Supplementary Note: Substitutions in a 63-Residue Minibinder Directed at the Helix-Turn-Helix Domain of a Pseudomonas Phage CI Repressor

The site addressed here posed a mixed chemical problem. Hydroxyl-bearing serine and threonine side chains lay beside basic arginine and lysine, an acidic glutamate stood nearby, and exposed leucine, tryptophan and proline offered nonpolar surface. A binder therefore had to satisfy polar groups and charges while covering greasy patches, all with one small helical face. The target was the bacteriophage CI repressor helix-turn-helix domain-containing protein from Pseudomonas.

Target sequence: MSTNLLSPVLTRLKLLMGCETDAELSRALAISPQTLSSWKVRDSIPYSICIAIARQHACSLDWLLLGEPVQHRNADKDDWERDMLERLRTLSADDRQAVLLLIQDKQRIQQLEQQLSALAKHLPDTISR

Starting binder sequence: MEEMLEEMAELLRRRYSEEDVRNLARDVRRSRDFPAAMRQNLEVLPEAVREELRRRFPQYFPQ

Backbone model:
């Protein structure tokens, strides 16, 4: 049995609107429960409503409709990521490249630290140093 | 990953239908190679569920 195309969209709408049930969702969308049931029976995606809700919540339409990743929208709630992107935009191309190389170096150090931690787990639990 | 998805499903079954739980688990599983997508799909979970998952599986959450 093929998966309902509408079903994942309804799930994402519930999460965005803070709803747990179809009844709550129909109320939040200002539609009748019969309308919601009709969509489910026909596997019909309410594109106009999805567009309006995506705009209202500053949500990617690609994510809402398809589950596709978004480019640093509300997932960028961490001020650190937003600040980093903004600072990078003000740099010259050469300076951005230098920052990229520094990031790569730090990532390599992090990888080495993870490998060291894994090796420490292979050692007997000892008290000695 | 499968351990986190199973725990997520168990926590969500108390609030959402099995269909909704299945849909979310599929979205998170499909996004495992895309950290931003993974983060977004986990961020939309109810705070109580997200906090419990962060406590038990911090590797999938920022910070």
């Amino acid at each position: 049995m093929s998966t309902n195309l509408l079903s994942p969209v309804l799930t994402r709408l519930k999460l965005l609107m803070g709803c747990e049930t179809d009844a709550e969702l129909s109320r939040a969308l200002a539609i009748s429960p019969q309308t919601l049931s009709s969509w489910k029976v026909r596997d019909s995606i309410p594109y106009s409503i999805c567009i309006a809700i995506a705009r209202q919540h500053a949500c990617s339409l690609d994510w809402l409709l398809l589950g596709e990743p978004v480019q640093h929208r509300n997932a960028d709630k961490d001020d650190w990521e937003r600040d980093m992107l903004e600072r990078l935009r003000t740099l010259s191309a050469d300076d951005r490249q230098a920052v990229l190389l520094l990031i790569q170096d730090k990532q390599r150090i992090q990888q080495l630290e993870q490998q060291l931690s894994a090796l420490a787990k292979h050692l007997p639990d000892t008290i000695s140093r | 990953m499968e351990e986190m998805l199973e725990e997520m499903a168990e926590l969500l079954r108390r609030r959402y239908s099995e269909e909704d739980v299945r849909n979310l688990a599929r979205d998170v599983r499909r996004s495992r190679d895309f950290p931003a997508a993974m983060r977004q799909n986990l961020e939309v979970l109810p705070e109580a569920v997200r906090e419990e998952l962060r406590r038990r599986f911090p590797q999938y959450f920022p910070q």

All structures were modelled, and the direction of every change in binding was likewise a computed prediction that no measurement has confirmed.

In the starting model, helix 2 of the binder supplied most of the polar contacts. Binder Glu19 hydrogen-bonded to target Ser7, Asn23 to Ser7 and Thr11, and Asp20 to Thr11 while also forming a salt bridge with Lys14. Binder Asp27 paired with target Arg12. Around them, binder Arg15 and Tyr16 packed against target Glu20, Tyr16 and Leu24 against Leu15, Val44 against Leu15 and Trp63, and Ala37 against Pro69. Binder Gln40 packed on Trp63, and Asn41 hydrogen-bonded to it. This design was the first incumbent, the reference for each variant until another replaced it.

1. For the binder carrying p.Glu19His/p.Arg26Trp/p.Ala37Val, the association with the target was predicted to be strongly disfavored relative to the incumbent, which was retained. Binder Glu19 had hydrogen-bonded to target Ser7 and Ala37 had packed on Pro69, whereas Arg26, also on helix 2, had no steady contact. The variant could not be placed reliably on the target, so its new contacts are unknown. The three substitutions arrived together, and the loss cannot be assigned to any one.

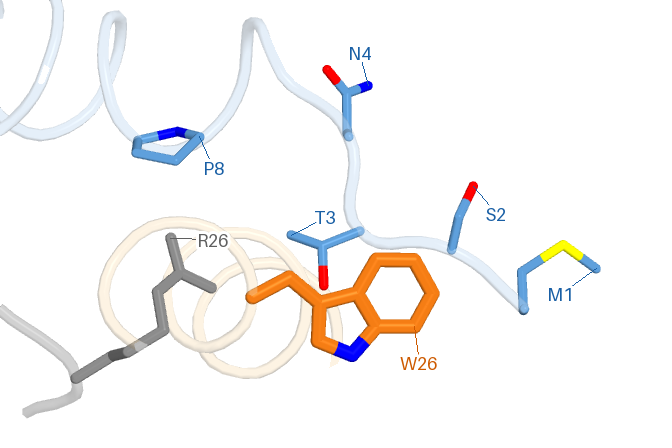
Close-up of p.Arg26Trp laid onto the earlier design's pose, with the old side chain gray, the new one orange and target residues, including Asn4 and Pro8, blue. These views use one predicted model apiece and draw its polar contacts as dashes; the text goes by what most predictions agree on, which may be fewer bonds.

2. For the p.Asn23His/p.Leu24Gln/p.Asp27Ser variant, the predicted binding affinity declined sharply, and the incumbent stood. All three positions lie on helix 2. Asn23 had hydrogen-bonded to target Ser7 and Thr11, Leu24 had packed on Leu15, and Asp27 had held a salt bridge with Arg12. No dependable arrangement was modelled afterwards. Serine has no charge with which to keep that salt bridge, which may have contributed, although the substitutions were not separated.

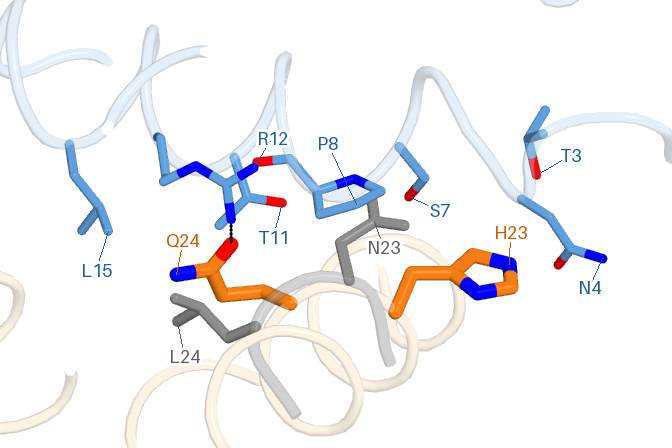
Close-up of p.Asn23His and p.Leu24Gln near target Ser7, Thr11 and Leu15.

3. p.Arg15Lys/p.Tyr16Lys/p.Asp27Glu against the target: predicted to be highly unfavorable, leaving the incumbent in place. Binder Arg15, on helix 1, had packed on target Glu20; Tyr16, in the following loop, had covered Leu15 and Glu20; Asp27 had paired with Arg12. The modelled complex was too uncertain to show what replaced these contacts. Lysine lacks the aromatic ring that tyrosine offered to Leu15, a possible factor among three simultaneous changes.

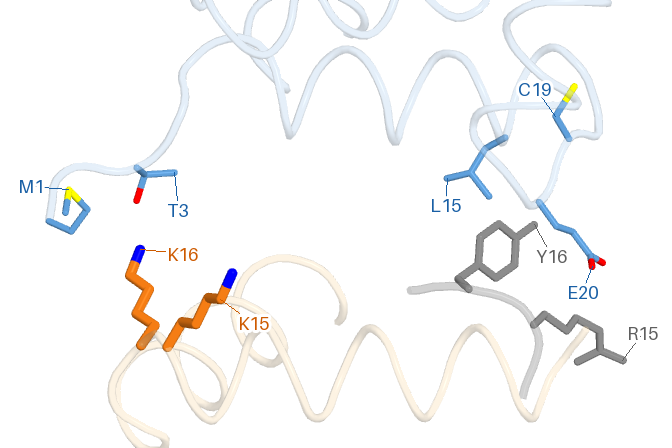
Close-up of p.Arg15Lys and p.Tyr16Lys laid onto the earlier design's pose, near target Leu15 and Glu20.

4. Entry: p.Phe34Gln, binder against the target; predicted to bring about no change from the incumbent, which was kept. Phe34 sits in the loop before helix 3 and touched nothing steadily on the target, and neither did glutamine. Binder Gln40 gained packing on target Pro69, without a clear predicted benefit. As the only substitution, this was a clean test: an aromatic side chain at position 34 appeared dispensable, probably because it was not part of the interface.

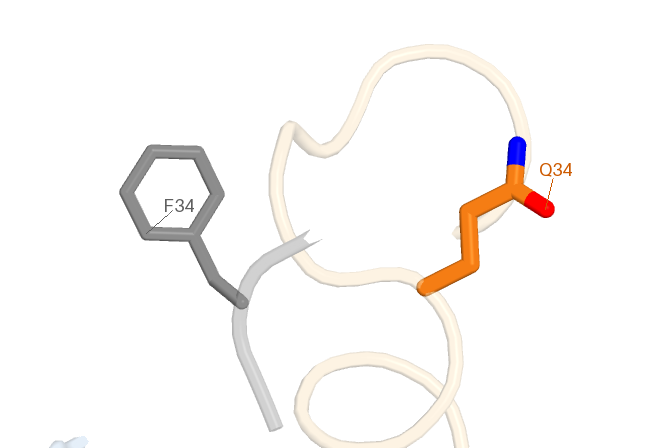
Close-up of p.Phe34Gln, with the old binder laid onto the new pose and no target residue close enough to be drawn.

5. Variant p.Glu7Ala/p.Arg26Glu/p.Glu43Gln had a predicted target affinity similar to that of the incumbent, which was not replaced. The positions lie on helices 1, 2 and 3 respectively, and none had a steady target contact before or after. Even the reversal of charge at position 26 made little predicted difference as part of this set. The likely reason is that these side chains lay outside the working contacts.

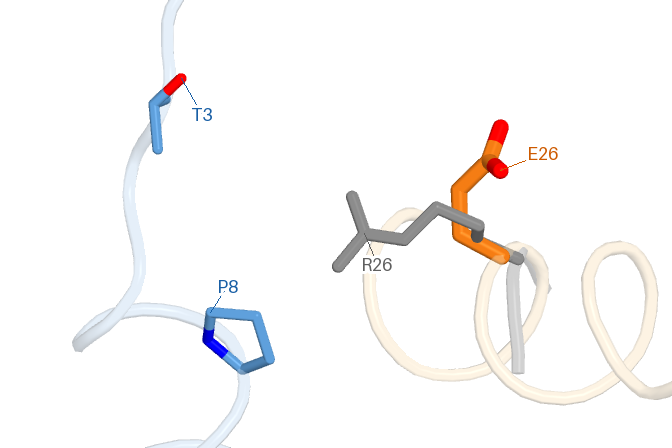
Close-up of p.Arg26Glu near target Thr3 and Pro8.

6. The p.Leu24Gln/p.Ala25Val/p.Phe34Gln variant, set against the incumbent, was predicted to be a stronger binder of the target, and it became the new incumbent. On helix 2, Gln24 kept the packing on target Leu15 and added Thr11. Val25 and Gln34 made no steady contact, and the pose shifted. Glutamine can lie against a nonpolar residue while presenting a polar end, which may suit this mixed spot. Because p.Phe34Gln alone had been neutral, the gain probably involved the helix 2 changes, but these were not separated.

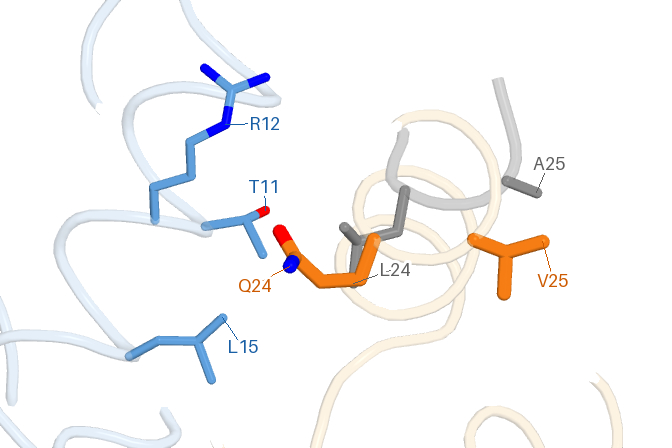
Close-up of p.Leu24Gln and p.Ala25Val near target Thr11, Arg12 and Leu15.

7. For the binder carrying p.Arg15His/p.Asp27Glu/p.Asp33Asn, association with the target was predicted to be strongly disfavored relative to the incumbent, which was retained. Arg15 had packed on target Glu20, Asp27 had paired with Arg12, and Asp33, in the loop after helix 2, had only grazed Gln71. The new contacts could not be modelled with assurance. Glutamate preserves the charge of aspartate but is longer, so charge alone may not suffice at position 27; the accompanying changes leave this open.

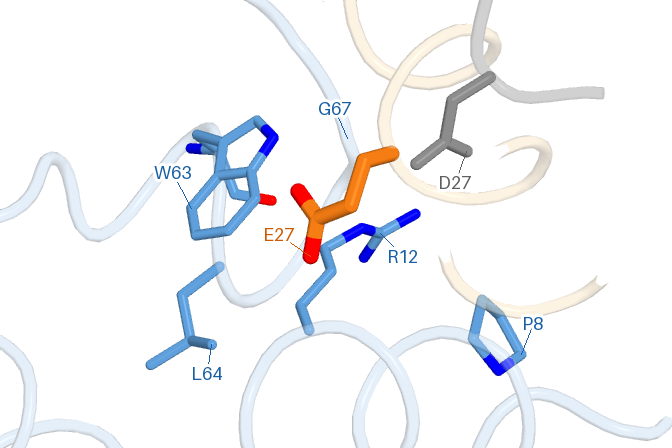
Close-up of p.Asp27Glu laid onto the earlier design's pose, near target Arg12, Trp63 and Gly67.

8. For the p.Tyr16Phe/p.Asp20Thr/p.Asn23Arg variant, the predicted binding affinity fell severely, and the incumbent stayed. Tyr16 had covered target Leu15 and Glu20. Asp20 had bonded to Thr11 and Lys14, and Asn23 to Ser7 and Thr11. No trustworthy interface replaced them. Threonine cannot supply the negative charge that had faced Lys14, a plausible contributor, but the result does not separate the three positions.

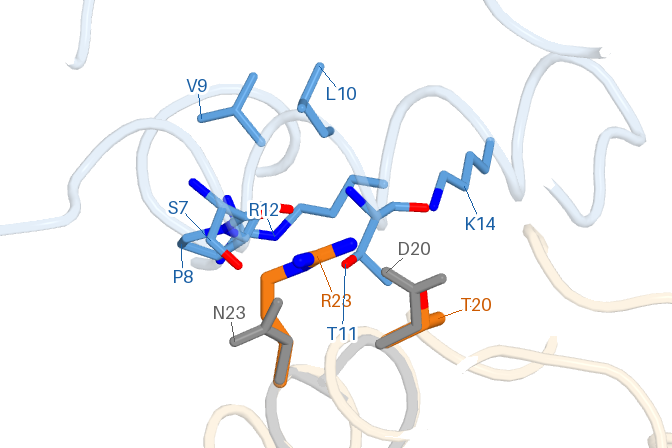
Close-up of p.Asp20Thr and p.Asn23Arg laid onto the earlier design's pose, near target Ser7, Thr11 and Lys14.

9. p.Asp20Ser/p.Asp33Glu/p.Ala37Tyr against the target: predicted to be very unfavorable, with the incumbent unchanged. Binder Asp20 had carried the hydrogen bond to target Thr11 and the salt bridge with Lys14. Asp33 and Ala37 had made only marginal contact, with Gln71 and Pro69 respectively. The modelled position of the variant was unreliable. Serine, being uncharged, could not maintain the pairing with Lys14, which may explain part of the loss.

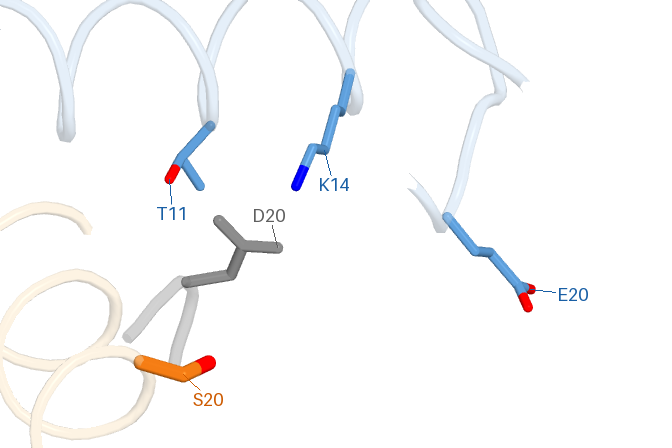
Close-up of p.Asp20Ser laid onto the earlier design's pose, near target Thr11, Lys14 and Glu20.

10. Entry: p.Asp27Glu/p.Arg32Gln/p.Pro46Leu, binder against the target; predicted to be a large regression from the incumbent, which was kept. Asp27 had paired with target Arg12. Arg32, in the loop after helix 2, had formed a salt bridge with target Asp76, and Pro46, in the loop after helix 3, had brushed Leu15. The new contacts remained unresolved. Glutamine has no charge to pair with Asp76, although this need not have been the decisive change.

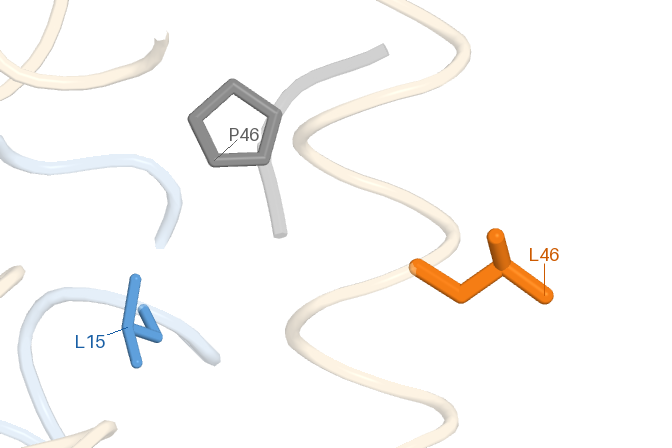
Close-up of p.Pro46Leu laid onto the earlier design's pose, near target Leu15.

11. Variant p.Asp33Gly had a predicted target affinity higher than that of the incumbent, and replaced it. Asp33 had only skimmed target Gln71, and glycine made no steady contact. The pose shifted: binder Asn41 regained its hydrogen bond to Trp63, while Gln24 lost Thr11, Ala36 lost Pro69, and Arg30 came near the like-charged Arg12. These mixed changes do not clearly account for the gain. Because the substitution was made alone, however, the predicted benefit belonged to it in this background.

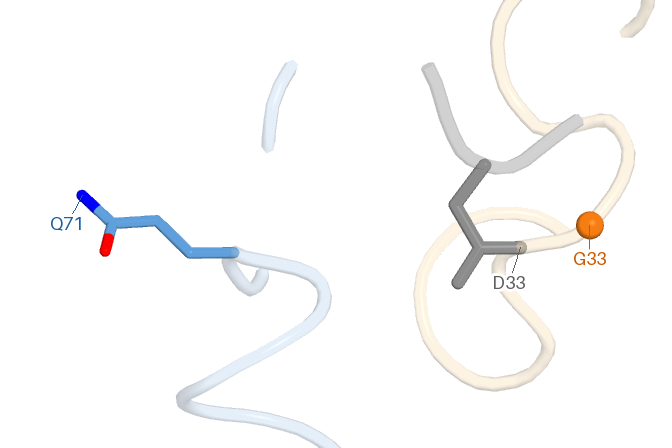
Close-up of p.Asp33Gly near target Gln71.

12. The p.Glu19Arg variant, set against the incumbent, was predicted to be an equivalent binder of the target, so the incumbent was not replaced. Glu19 had hydrogen-bonded to target Ser7; arginine made only fleeting contact with it, and neighboring Asp20 lost its packing on Lys14. This single substitution suggests that the Glu19 bond was not essential, perhaps because other polar contacts remained.

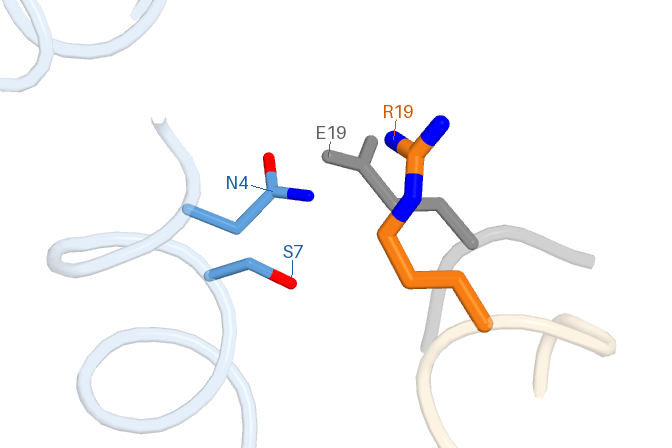
Close-up of p.Glu19Arg near target Asn4 and Ser7.

13. For the binder carrying p.Tyr16Trp/p.Asp20Glu/p.Gln40Glu, association with the target was predicted to be strongly disfavored relative to the incumbent, which remained. The binder settled in a different pose. Trp16 packed on target Lys40 and Val41 instead of Leu15 and Glu20. Glu20 of the binder bonded to Ser7 and paired with Lys40, but sat near the like-charged Asp22, and binder Glu40 paired with Arg27 rather than packing on Trp63. New salt bridges evidently did not compensate in the prediction for leaving the original site.

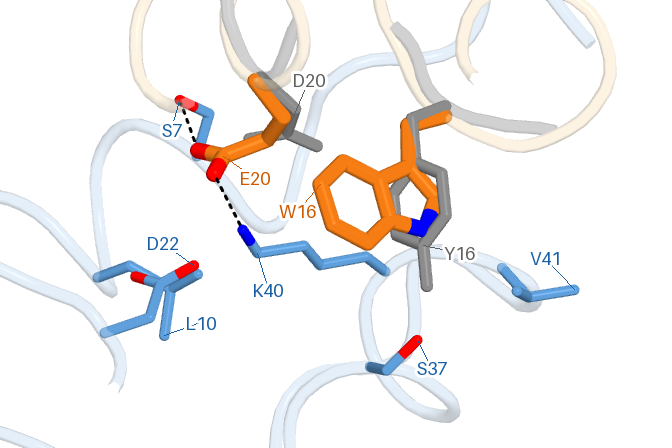
Close-up of p.Tyr16Trp and p.Asp20Glu, with the old binder laid onto the new pose, near target Ser7, Asp22, Lys40 and Val41.

14. For the p.Glu19Asp/p.Ala37Leu/p.Val44Lys variant, the predicted binding affinity dropped heavily, and the incumbent was retained. Glu19 had hydrogen-bonded to target Ser7, Ala37 had packed on Pro69, and Val44, on helix 3, had packed on Leu15 and Trp63. The resulting complex was not modelled dependably. Lysine would bring a charge to the nonpolar surface that valine had covered, a likely but unisolated source of the loss.

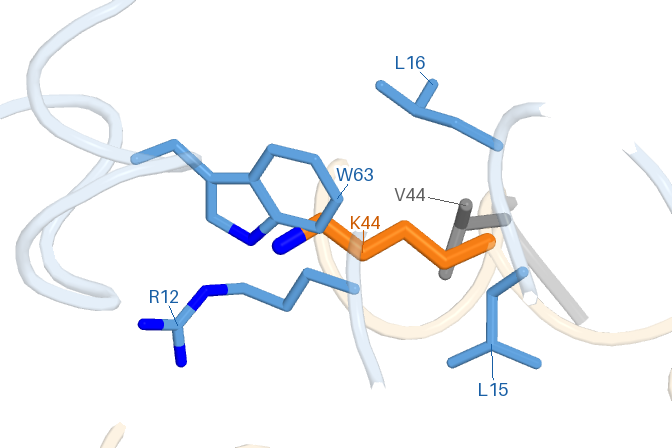
Close-up of p.Val44Lys laid onto the earlier design's pose, near target Leu15, Leu16 and Trp63.

15. p.Glu19Leu/p.Asn23Asp/p.Ala37Gln against the target: predicted to be markedly unfavorable, and the incumbent held its place. Glu19 and Asn23 had shared target Ser7, with Asn23 also bonding to Thr11 and packing on Pro8. Ala37 had packed on Pro69. The model offered no secure replacement contacts. A leucine side chain cannot form a hydrogen bond to Ser7, but p.Glu19Arg had been tolerated, so losing that bond alone is unlikely to explain so large a fall.

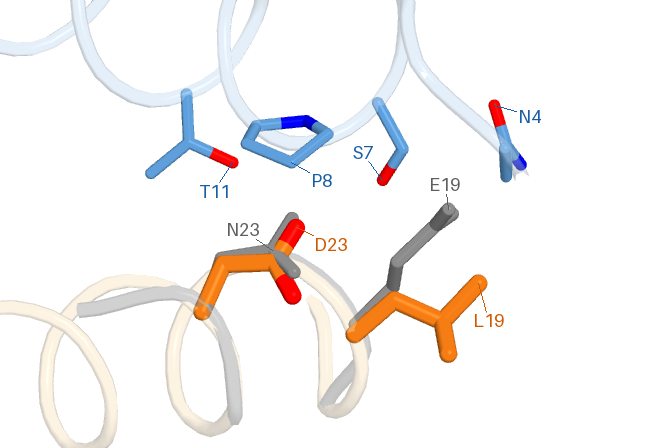
Close-up of p.Glu19Leu and p.Asn23Asp laid onto the earlier design's pose, near target Ser7, Pro8 and Thr11.

16. Entry: p.Ala37Phe, binder against the target; predicted to give no change from the incumbent, which stayed. On helix 3, alanine had packed on target Pro69 alone, whereas phenylalanine reached Trp63, Gly67, Glu68 and Pro69. The pose shifted, and binder Arg30 moved away from the like-charged Arg12. The larger aromatic surface thus produced more contacts without a clear predicted gain. The contacts do not show what offset them.

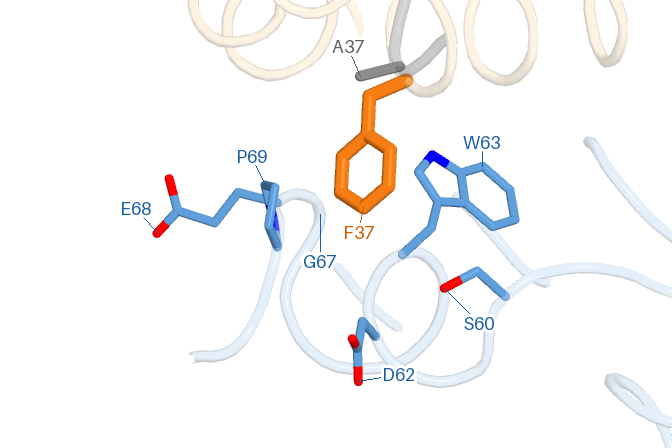
Close-up of p.Ala37Phe, with the old binder laid onto the new pose, near target Trp63, Gly67, Glu68 and Pro69.

17. Variant p.Glu19Tyr/p.Asn23Leu/p.Gln24Glu had a predicted target affinity far lower than that of the incumbent, which was kept. Glu19 had bonded to target Ser7, Asn23 to Ser7 and Thr11, and Gln24 had packed on Leu15. No firm contacts could be assigned afterwards. Leucine cannot replace the side-chain hydrogen bonds of asparagine, which may have weighed heavily, though p.Gln24Glu also introduced a charge beside Leu15.

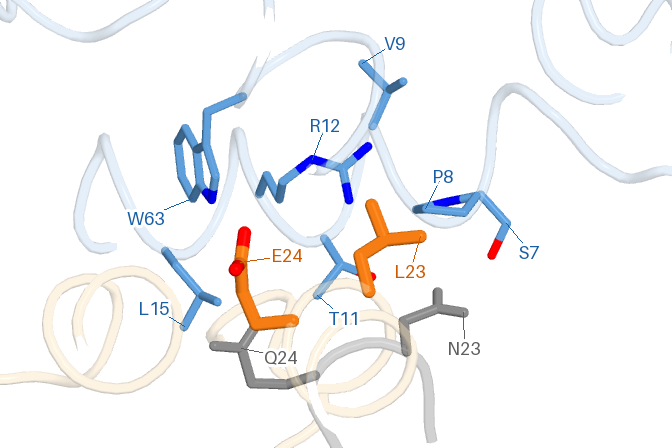
Close-up of p.Asn23Leu and p.Gln24Glu laid onto the earlier design's pose, near target Ser7, Thr11 and Leu15.

18. The p.Tyr16Phe/p.Gln34Asn/p.Met38Phe variant, set against the incumbent, was predicted to be a stronger binder of the target, and it was carried forward. Phe16 still packed on target Leu15 and Glu20, so the tyrosine hydroxyl was not needed for those contacts. Asn34 and Phe38, the latter on helix 3, made slight contact with Pro69 and Gln97. The pose shifted, and Ala37 lost Pro69. The share of each substitution in the gain remains unknown.

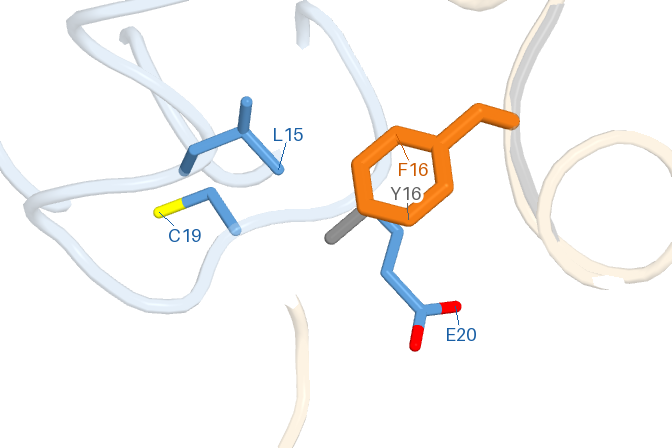
Close-up of p.Tyr16Phe, with the old binder laid onto the new pose, near target Leu15, Cys19 and Glu20.

The last variant was the overall best. Relative to the start it carried p.Tyr16Phe/p.Leu24Gln/p.Ala25Val/p.Asp33Gly/p.Phe34Asn/p.Met38Phe, and it was predicted to bind far more strongly.

Final binder sequence: MEEMLEEMAELLRRRFSEEDVRNQVRDVRRSRGNPAAFRQNLEVLPEAVREELRRRFPQYFPQ

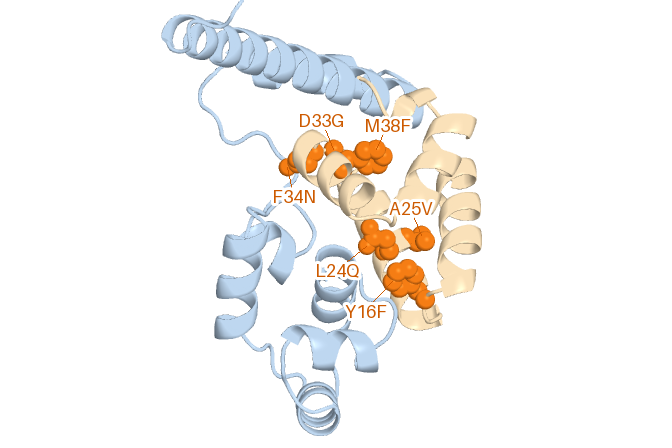
The whole final complex, with the target pale blue, the binder pale orange and the side chains that differ from the start shown as orange spheres.

The final model kept the polar core of helix 2, and binder Arg15 now formed a salt bridge with target Glu20. Arg30 hydrogen-bonded to the backbone of target Leu66 despite lying near Arg12. Arg32 packed on Ala93, and Pro35 on Leu100.

Overall, the predictions favored a binder that met this target's polar and nonpolar patches separately. At position 20, an aspartate suited target Thr11 and Lys14; at 23, an asparagine suited Ser7 and Thr11; and at 27, an aspartate suited Arg12. Every variant altering any of these three fared much worse, including those with the like-charged glutamate at 20 or 27, but always alongside other changes, so the evidence is consistent rather than conclusive. An arginine at 15 suited Glu20, with the same reservation.

Toward Leu15 and Trp63, the predictions favored an aromatic ring at 16, with phenylalanine sufficient, and a small nonpolar valine at 44. Glutamine was accepted at 24 beside Leu15. Gln40 and Asn41 complemented Trp63, though position 41 was never varied and 40 only in company. Position 19 tolerated arginine, and 37 tolerated phenylalanine without gain. Glycine at 33 was the one single substitution predicted to help, for reasons the contacts did not reveal.

The predictions advised against disturbing the helix 2 polar residues, placing lysine at 16 or 44, or counting added contacts as added affinity. Changes were better directed to the edge of the interface, and tested singly wherever their separate effects mattered.